The starting design is a nanobody modelled against an AbrB family transcriptional regulator from Eubacteriales, which it meets mainly through its CDR3 loop.

Starting nanobody: EVQLVESGGGLVQPGGSLTLSCAASGFTFSIDNMAWYRQAPGKKRELVAGIASDGDTNYMDSVKGRFTISRDNAKNSVYLQMNSLRAEDTAVYYCATSNDPNFLVLLLNPGIDLWGQGTLVTVSS

Target: MELHGGETIIFNLGDKKVKWRLSKIDTKLVKIFDENGAYKQMPYDNFMELLEKGHAEVLKNDGEDYID

Computed backbone of the complex, before any changes:
Amino acid sequence: MELHGGETIIFNLGDKKVKWRLSKIDTKLVKIFDENGAYKQMPYDNFMELLEKGHAEVLKNDGEDYID
Amino acid sequence: EVQLVESGGGLVQPGGSLTLSCAASGFTFSIDNMAWYRQAPGKKRELVAGIASDGDTNYMDSVKGRFTISRDNAKNSVYLQMNSLRAEDTAVYYCATSNDPNFLVLLLNPGIDLWGQGTLVTVSS
């Protein structure tokens, strides 16, 4: 999936699930707003690891059903 | 000086139990979110469990139901009770702090303000 900013990212920490809003991403840095609108940033590799482990997922913009 | 000191690691058989302790020295962490991380040989350091400044807890799926994190702010300490230990739990265990109010910062290595030196847990028959 291609990320370019504005996406909603669902972060999961065990039983906790929150929505953060992606601001900007490149191959070095992810800039993002947390569920309270506070700015956070993390290394690109850290974010990719969270996606791989299922601790983060991208919410699709059209939102509901199968995409094929 | 400001530091976190882990203790309680050791050698244990599969199915056994250990209690890890983490004591803060030179500062008070009553407003910090705290975590236990671990690093197995050849692997990246990974989150095990977290506890918020208000006592709310969260566990990663690999340890849920087997490990319990707790804190005693009066003693400036965090604990990890580890039960039903398995070989894959073998690792150096680290205590970590974050003063960011957002609990999910514990997933983010750059969000961690301070690390302990670690205590080794070996689970082997």

All structures and binding outcomes here are computed predictions, and none has been measured. Residues are numbered sequentially along each chain, not by an antibody scheme.

In CDR3, binder L104, L107 and L108 lie against the target's strand residues L13, V18 and W20. Binder F103, V105 and P110 rest on target K16, K40 and P43, respectively. Binder D100 forms a salt bridge with target K40, and binder N102 hydrogen-bonds to target D34 and E35. From CDR2, D56 pairs with target K16 and N58 bonds to the target backbone, while framework M60 and K64 add further contacts.

## Candidate 1

Problem: Would the binder mutation N102Y hurt the starting design's predicted grip on the target?

Solution: Yes, it is predicted to weaken binding. N102 hydrogen-bonds to target D34 and E35, whereas the tyrosine variant cannot be placed reliably. A bulky ring may be a poor substitute for a small amide beside these acidic residues.

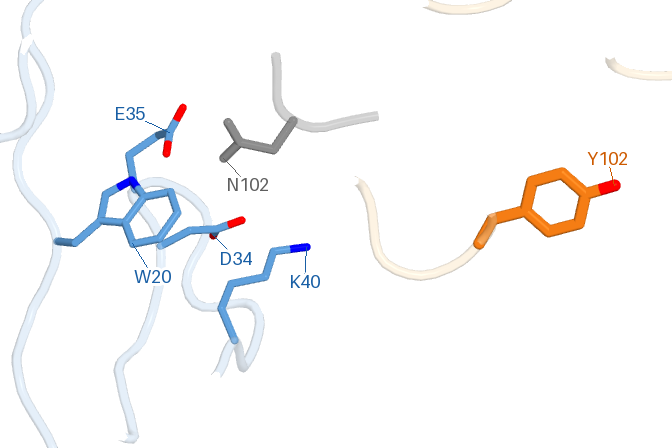
N102Y is overlaid on the earlier pose, with the old side chain gray, the new one orange, and target W20, D34, E35 and K40 blue. Throughout, dashed lines are the polar contacts of just the one model drawn; the text counts only contacts that most of the models share.

## Candidate 2

Problem: Relative to the starting design, is the N102F variant predicted to bind more tightly or more loosely?

Solution: Far more loosely, and again the modelled pose is uncertain. Phenylalanine lacks even tyrosine's hydroxyl, so its side chain cannot hydrogen-bond to target D34 or E35, which may explain the larger loss.

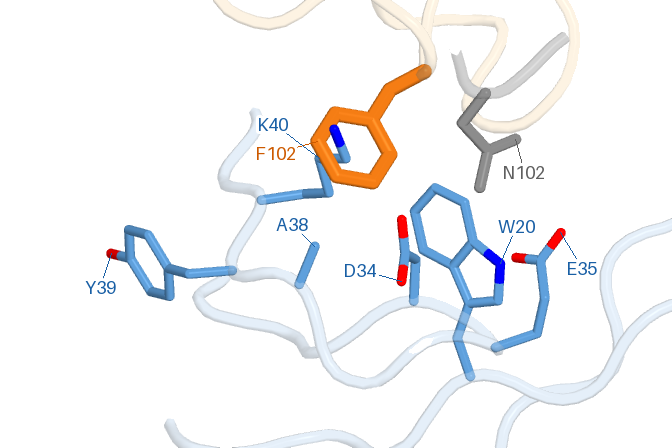
N102F is overlaid on the earlier pose near target W20, D34, E35 and K40.

## Candidate 3

Problem: Is P110F neutral as far as predicted binding goes?

Solution: No, it is beneficial. Binder P110 touches only target P43, while phenylalanine spreads across W20, K40, Q41 and M42. The ring probably covers nonpolar strand surface beyond proline's reach. The backbone of binder Y59 also gains a hydrogen bond to target D15. P110F is carried forward.

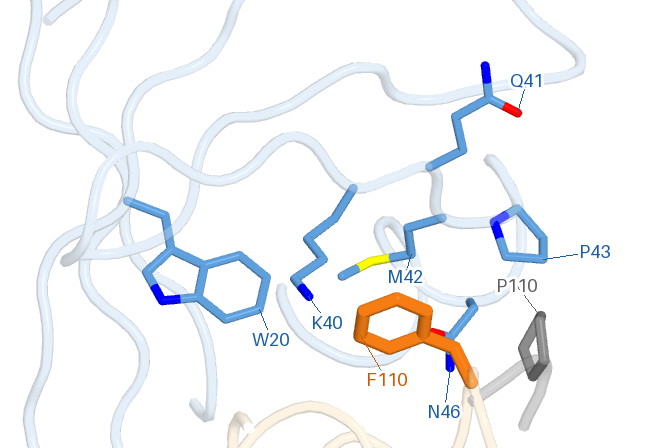
P110F is shown with target W20, K40, Q41, M42 and P43.

## Candidate 4

Problem: Adding L104M gives a better predicted binder than the best design so far. Agree or disagree?

Solution: Agree, it is predicted to bind far better. Binder L104 now contacts target K16, V18 and W20, and methionine keeps only the first two. The bond from binder Y59 disappears, as does a salt bridge between binder K44 and target E49. The contacts do not explain the gain, though a flexible, unbranched chain may fit with less strain. L104M is kept.

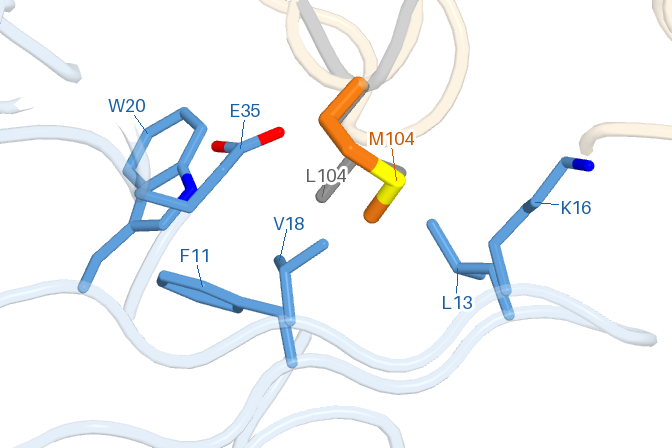
L104M is shown among target F11, L13, K16, V18 and W20.

## Candidate 5

Problem: Would V105I loosen the nanobody's modelled hold?

Solution: Yes, weaker binding is expected. Binder V105 rests against target K40, and isoleucine keeps that contact while also reaching W20. The added contact brings no benefit, perhaps because the extra carbon crowds a spot that valine already fills.

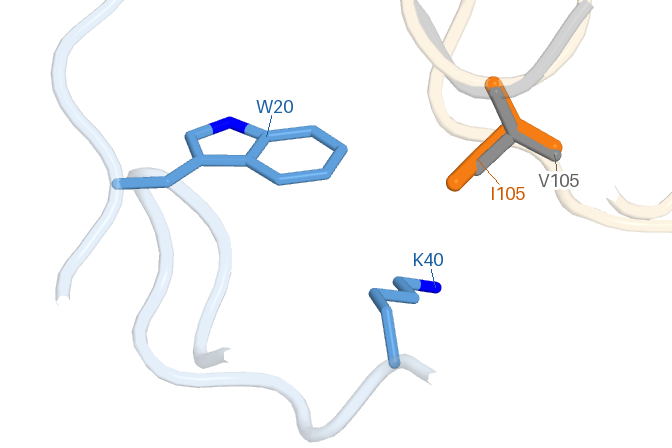
V105I appears beside target W20 and K40.

## Candidate 6

Problem: Compared with the best design so far, is the L108I variant a tighter or a looser predicted binder?

Solution: Looser. Both side chains sit in the hydrophobic patch of target F11, L13, W20 and L50, but the variant loses the backbone hydrogen bond from this position to target N46. Branching next to the backbone may shift the loop. New contacts from binder M104 to target F11 and binder F110 to target P43 do not compensate.

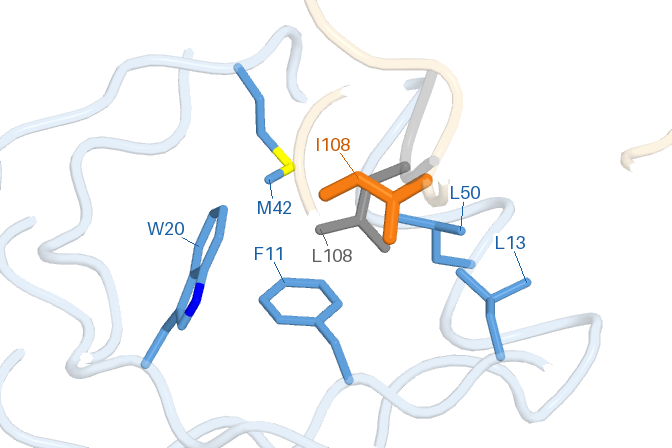
L108I is shown among target F11, L13, W20, M42 and L50.

## Candidate 7

Problem: Does L108V leave predicted binding unchanged?

Solution: No, it is strongly detrimental. Valine keeps target F11, L13 and L50, trades W20 for M42, and loses the backbone bond to N46, although binder V105 picks up target W20. Valine branches like isoleucine but is shorter, so it plausibly disturbs the loop and also underfills the patch.

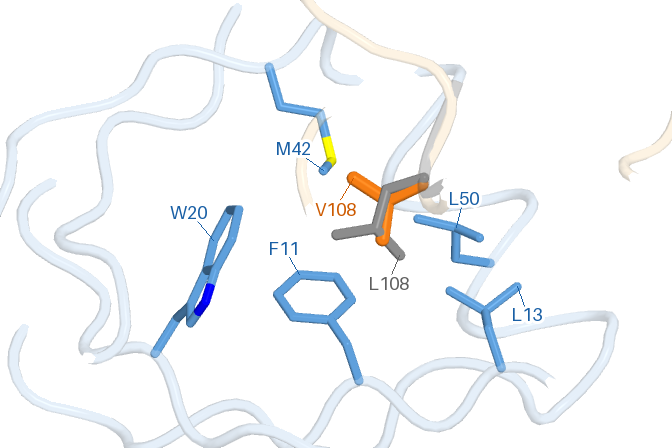
L108V is drawn with target F11, L13, W20, M42 and L50.

## Candidate 8

Problem: The M104Y variant is predicted to bind better than the best design so far. Agree or disagree?

Solution: Disagree; its predicted binding is worse. Tyrosine retains methionine's contacts with target K16 and V18 and adds L13 and W20. Touching more residues need not mean fitting them well, and a rigid ring may adapt to these strands less easily than methionine.

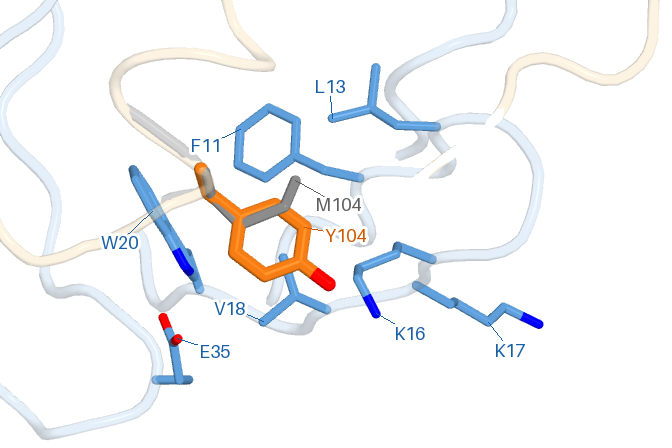
M104Y is shown against target L13, K16, V18 and W20.

## Candidate 9

Problem: Would F110W hurt the binder's predicted grip?

Solution: Yes, and by a large margin. Binder F110 covers target W20, K40, Q41 and M42, but tryptophan retains only W20 and M42. The double ring seems too large to settle in the same way. Binder D100 gains packing against target K40 without making up the loss.

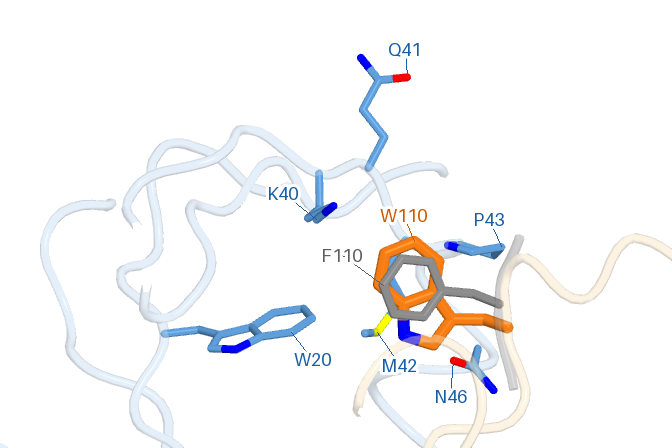
F110W appears with target W20, K40, Q41 and M42.

## Candidate 10

Problem: Against the best design so far, is the N109G variant expected to bind more tightly or more loosely?

Solution: More tightly, in the prediction. Binder N109 makes a backbone hydrogen bond to N46 in a target helix, while glycine only grazes that residue, so contacts do not account for the gain. Glycine's backbone freedom may help its neighbours L108 and F110 sit comfortably. N109G joins P110F and L104M.

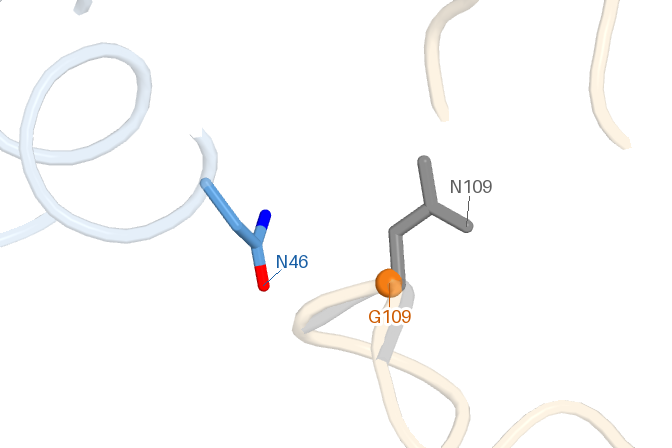
N109G is shown beside target N46.

## Candidate 11

Problem: Is N102H a neutral mutation for modelled binding?

Solution: No, it is detrimental. Asparagine hydrogen-bonds to both target D34 and E35, whereas histidine presses against them and W20 but bonds only to E35. Binder N58 and L108 also lose hydrogen bonds to target L13 and N46, respectively, though binder T57, D100 and M104 gain contacts. Even a polar ring appears to suit this site less well than the compact amide.

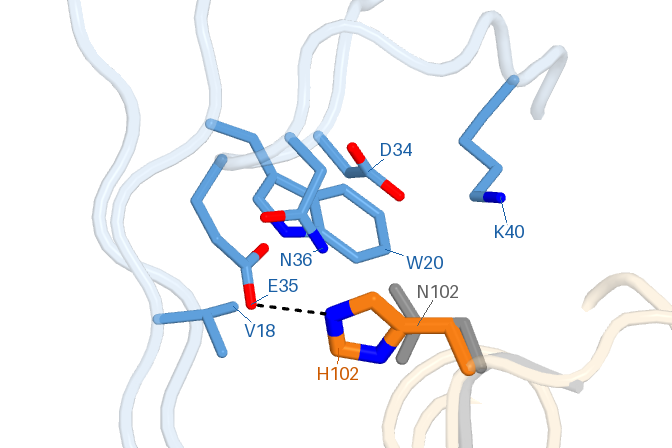
N102H is drawn near target W20, D34, E35 and K40.

## Candidate 12

Problem: G109V improves predicted binding over the best design so far. Agree or disagree?

Solution: Disagree; binding is predicted to be far worse. Glycine makes only glancing contact with target N46, and the valine variant has no dependable pose from which to read contacts. Its branched side chain may prevent a bend that glycine allows.

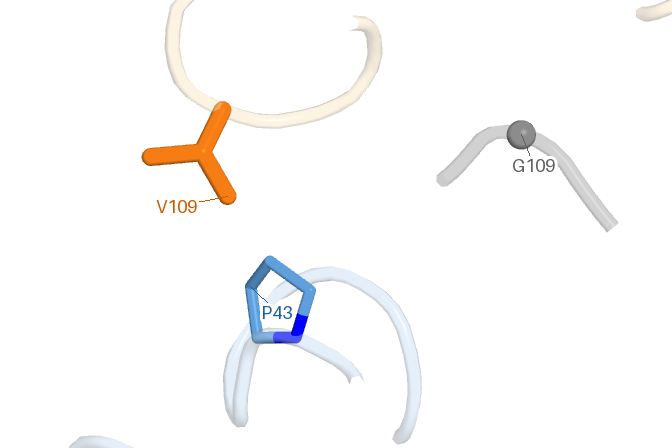
G109V is overlaid on the earlier pose near target P43.

## Candidate 13

Problem: Would G109D weaken the nanobody's computed hold on the target?

Solution: Yes, it would. Aspartate, like glycine, hardly meets target N46, and binder K44 even gains a salt bridge with target E49. The contacts leave the loss unexplained, but it fits the idea that this position benefits from flexibility.

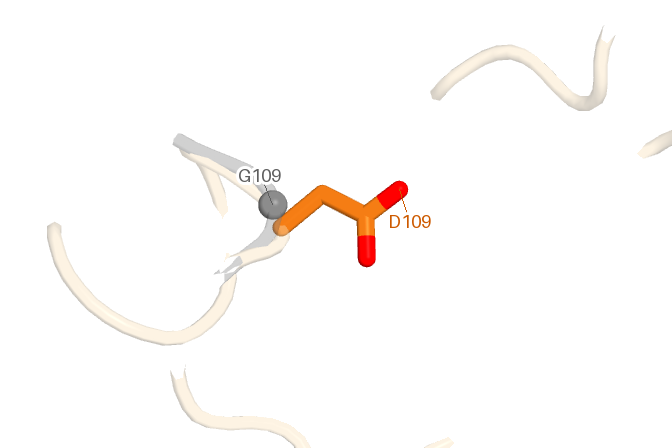
G109D is shown with no target residue close enough to draw.

## Candidate 14

Problem: Does M104L, which restores the starting residue, give a tighter or a looser predicted binder than the best design so far?

Solution: Looser. Methionine lies against target K16 and V18, while leucine meets V18 and W20, and binder L107 loses its own contact with target K16. This agrees with candidate 4 and suggests that an unbranched chain fits better here.

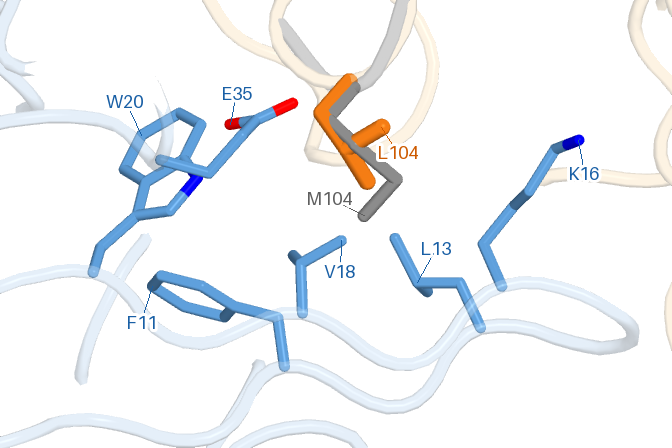
M104L appears among target F11, L13, K16, V18 and W20.

## Candidate 15

Problem: Is F110V neutral for predicted affinity?

Solution: No, it is harmful. Valine keeps target M42 but gives up W20, K40 and Q41, and binder L108 loses its backbone bond to target N46. Although hydrophobic, valine is probably too short to span the surface that phenylalanine covers.

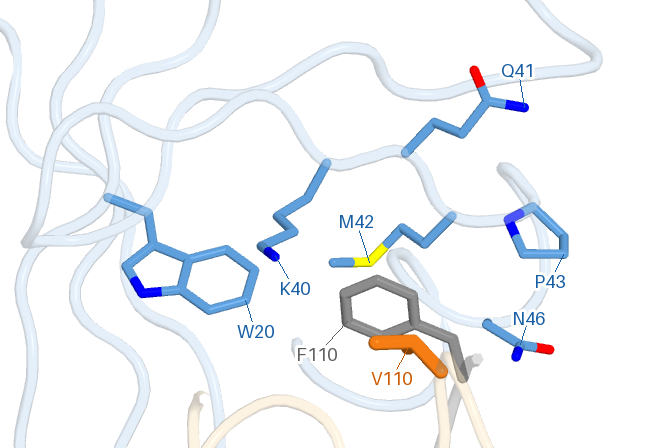
F110V is shown with target W20, K40, Q41 and M42.

## Candidate 16

Problem: The V105A variant is a stronger predicted binder than the best design so far. Agree or disagree?

Solution: Disagree; it is predicted to be much weaker. Alanine touches target W20 in place of K40, and binder N58 and L108 lose their hydrogen bonds to target L13 and N46, respectively. New contacts from binder K44 and M104 do not offset this. With isoleucine also faring worse, valine's intermediate size may be what seats the loop.

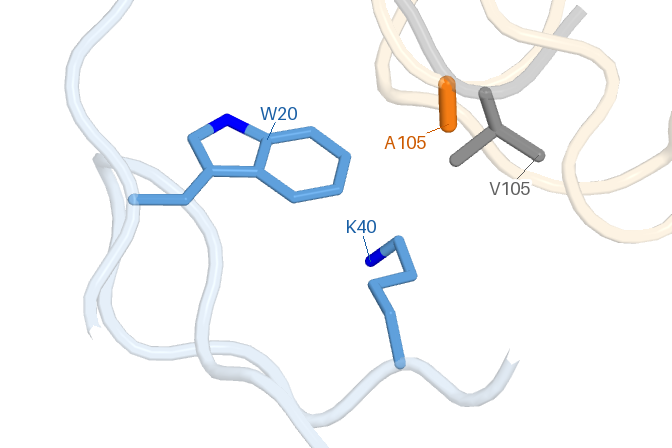
V105A is drawn beside target W20 and K40.

## What the predictions favor

The best design overall is candidate 10, which carries L104M, N109G and P110F. It is predicted to bind far better than the start, and its interface is modelled with confidence.

Final nanobody: EVQLVESGGGLVQPGGSLTLSCAASGFTFSIDNMAWYRQAPGKKRELVAGIASDGDTNYMDSVKGRFTISRDNAKNSVYLQMNSLRAEDTAVYYCATSNDPNFMVLLLGFGIDLWGQGTLVTVSS

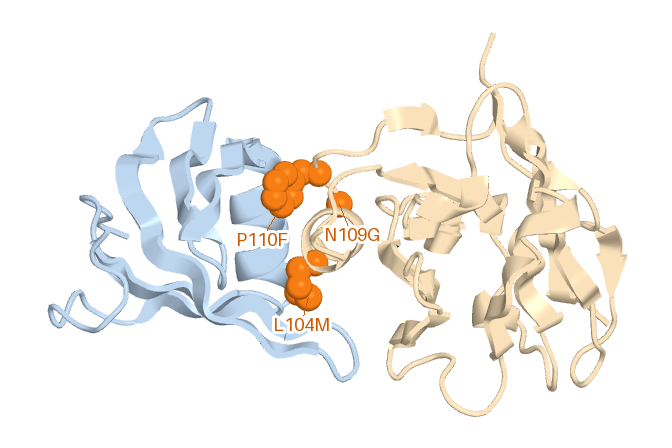
The final complex is shown with the target pale blue, the binder pale orange, and the L104M, N109G and P110F sites as orange spheres.

The predictions favor a CDR3 that covers the target's hydrophobic surface with closely fitting side chains. Binder L108 occupies the patch of target F11, L13, W20 and L50 while its backbone bonds to N46, and binder F110 spans target W20, K40, Q41 and M42. Flexible methionine is preferred at binder position 104, valine at 105, and glycine at 109.

Among the polar contacts, the small amide of binder N102 is favored beside target D34 and E35. The salt bridges from binder D56 and D100 to target K16 and K40 persist, as do the hydrogen bonds from binder N58, although no candidate tests these positions.

The predictions argue against rings at binder position 102, leucine or tyrosine at 104, branching next to the backbone at 108, and replacing glycine at 109. At 105 and 110, both the larger and the smaller replacements fare worse, so they favor matching the target's shape over simply adding contacts.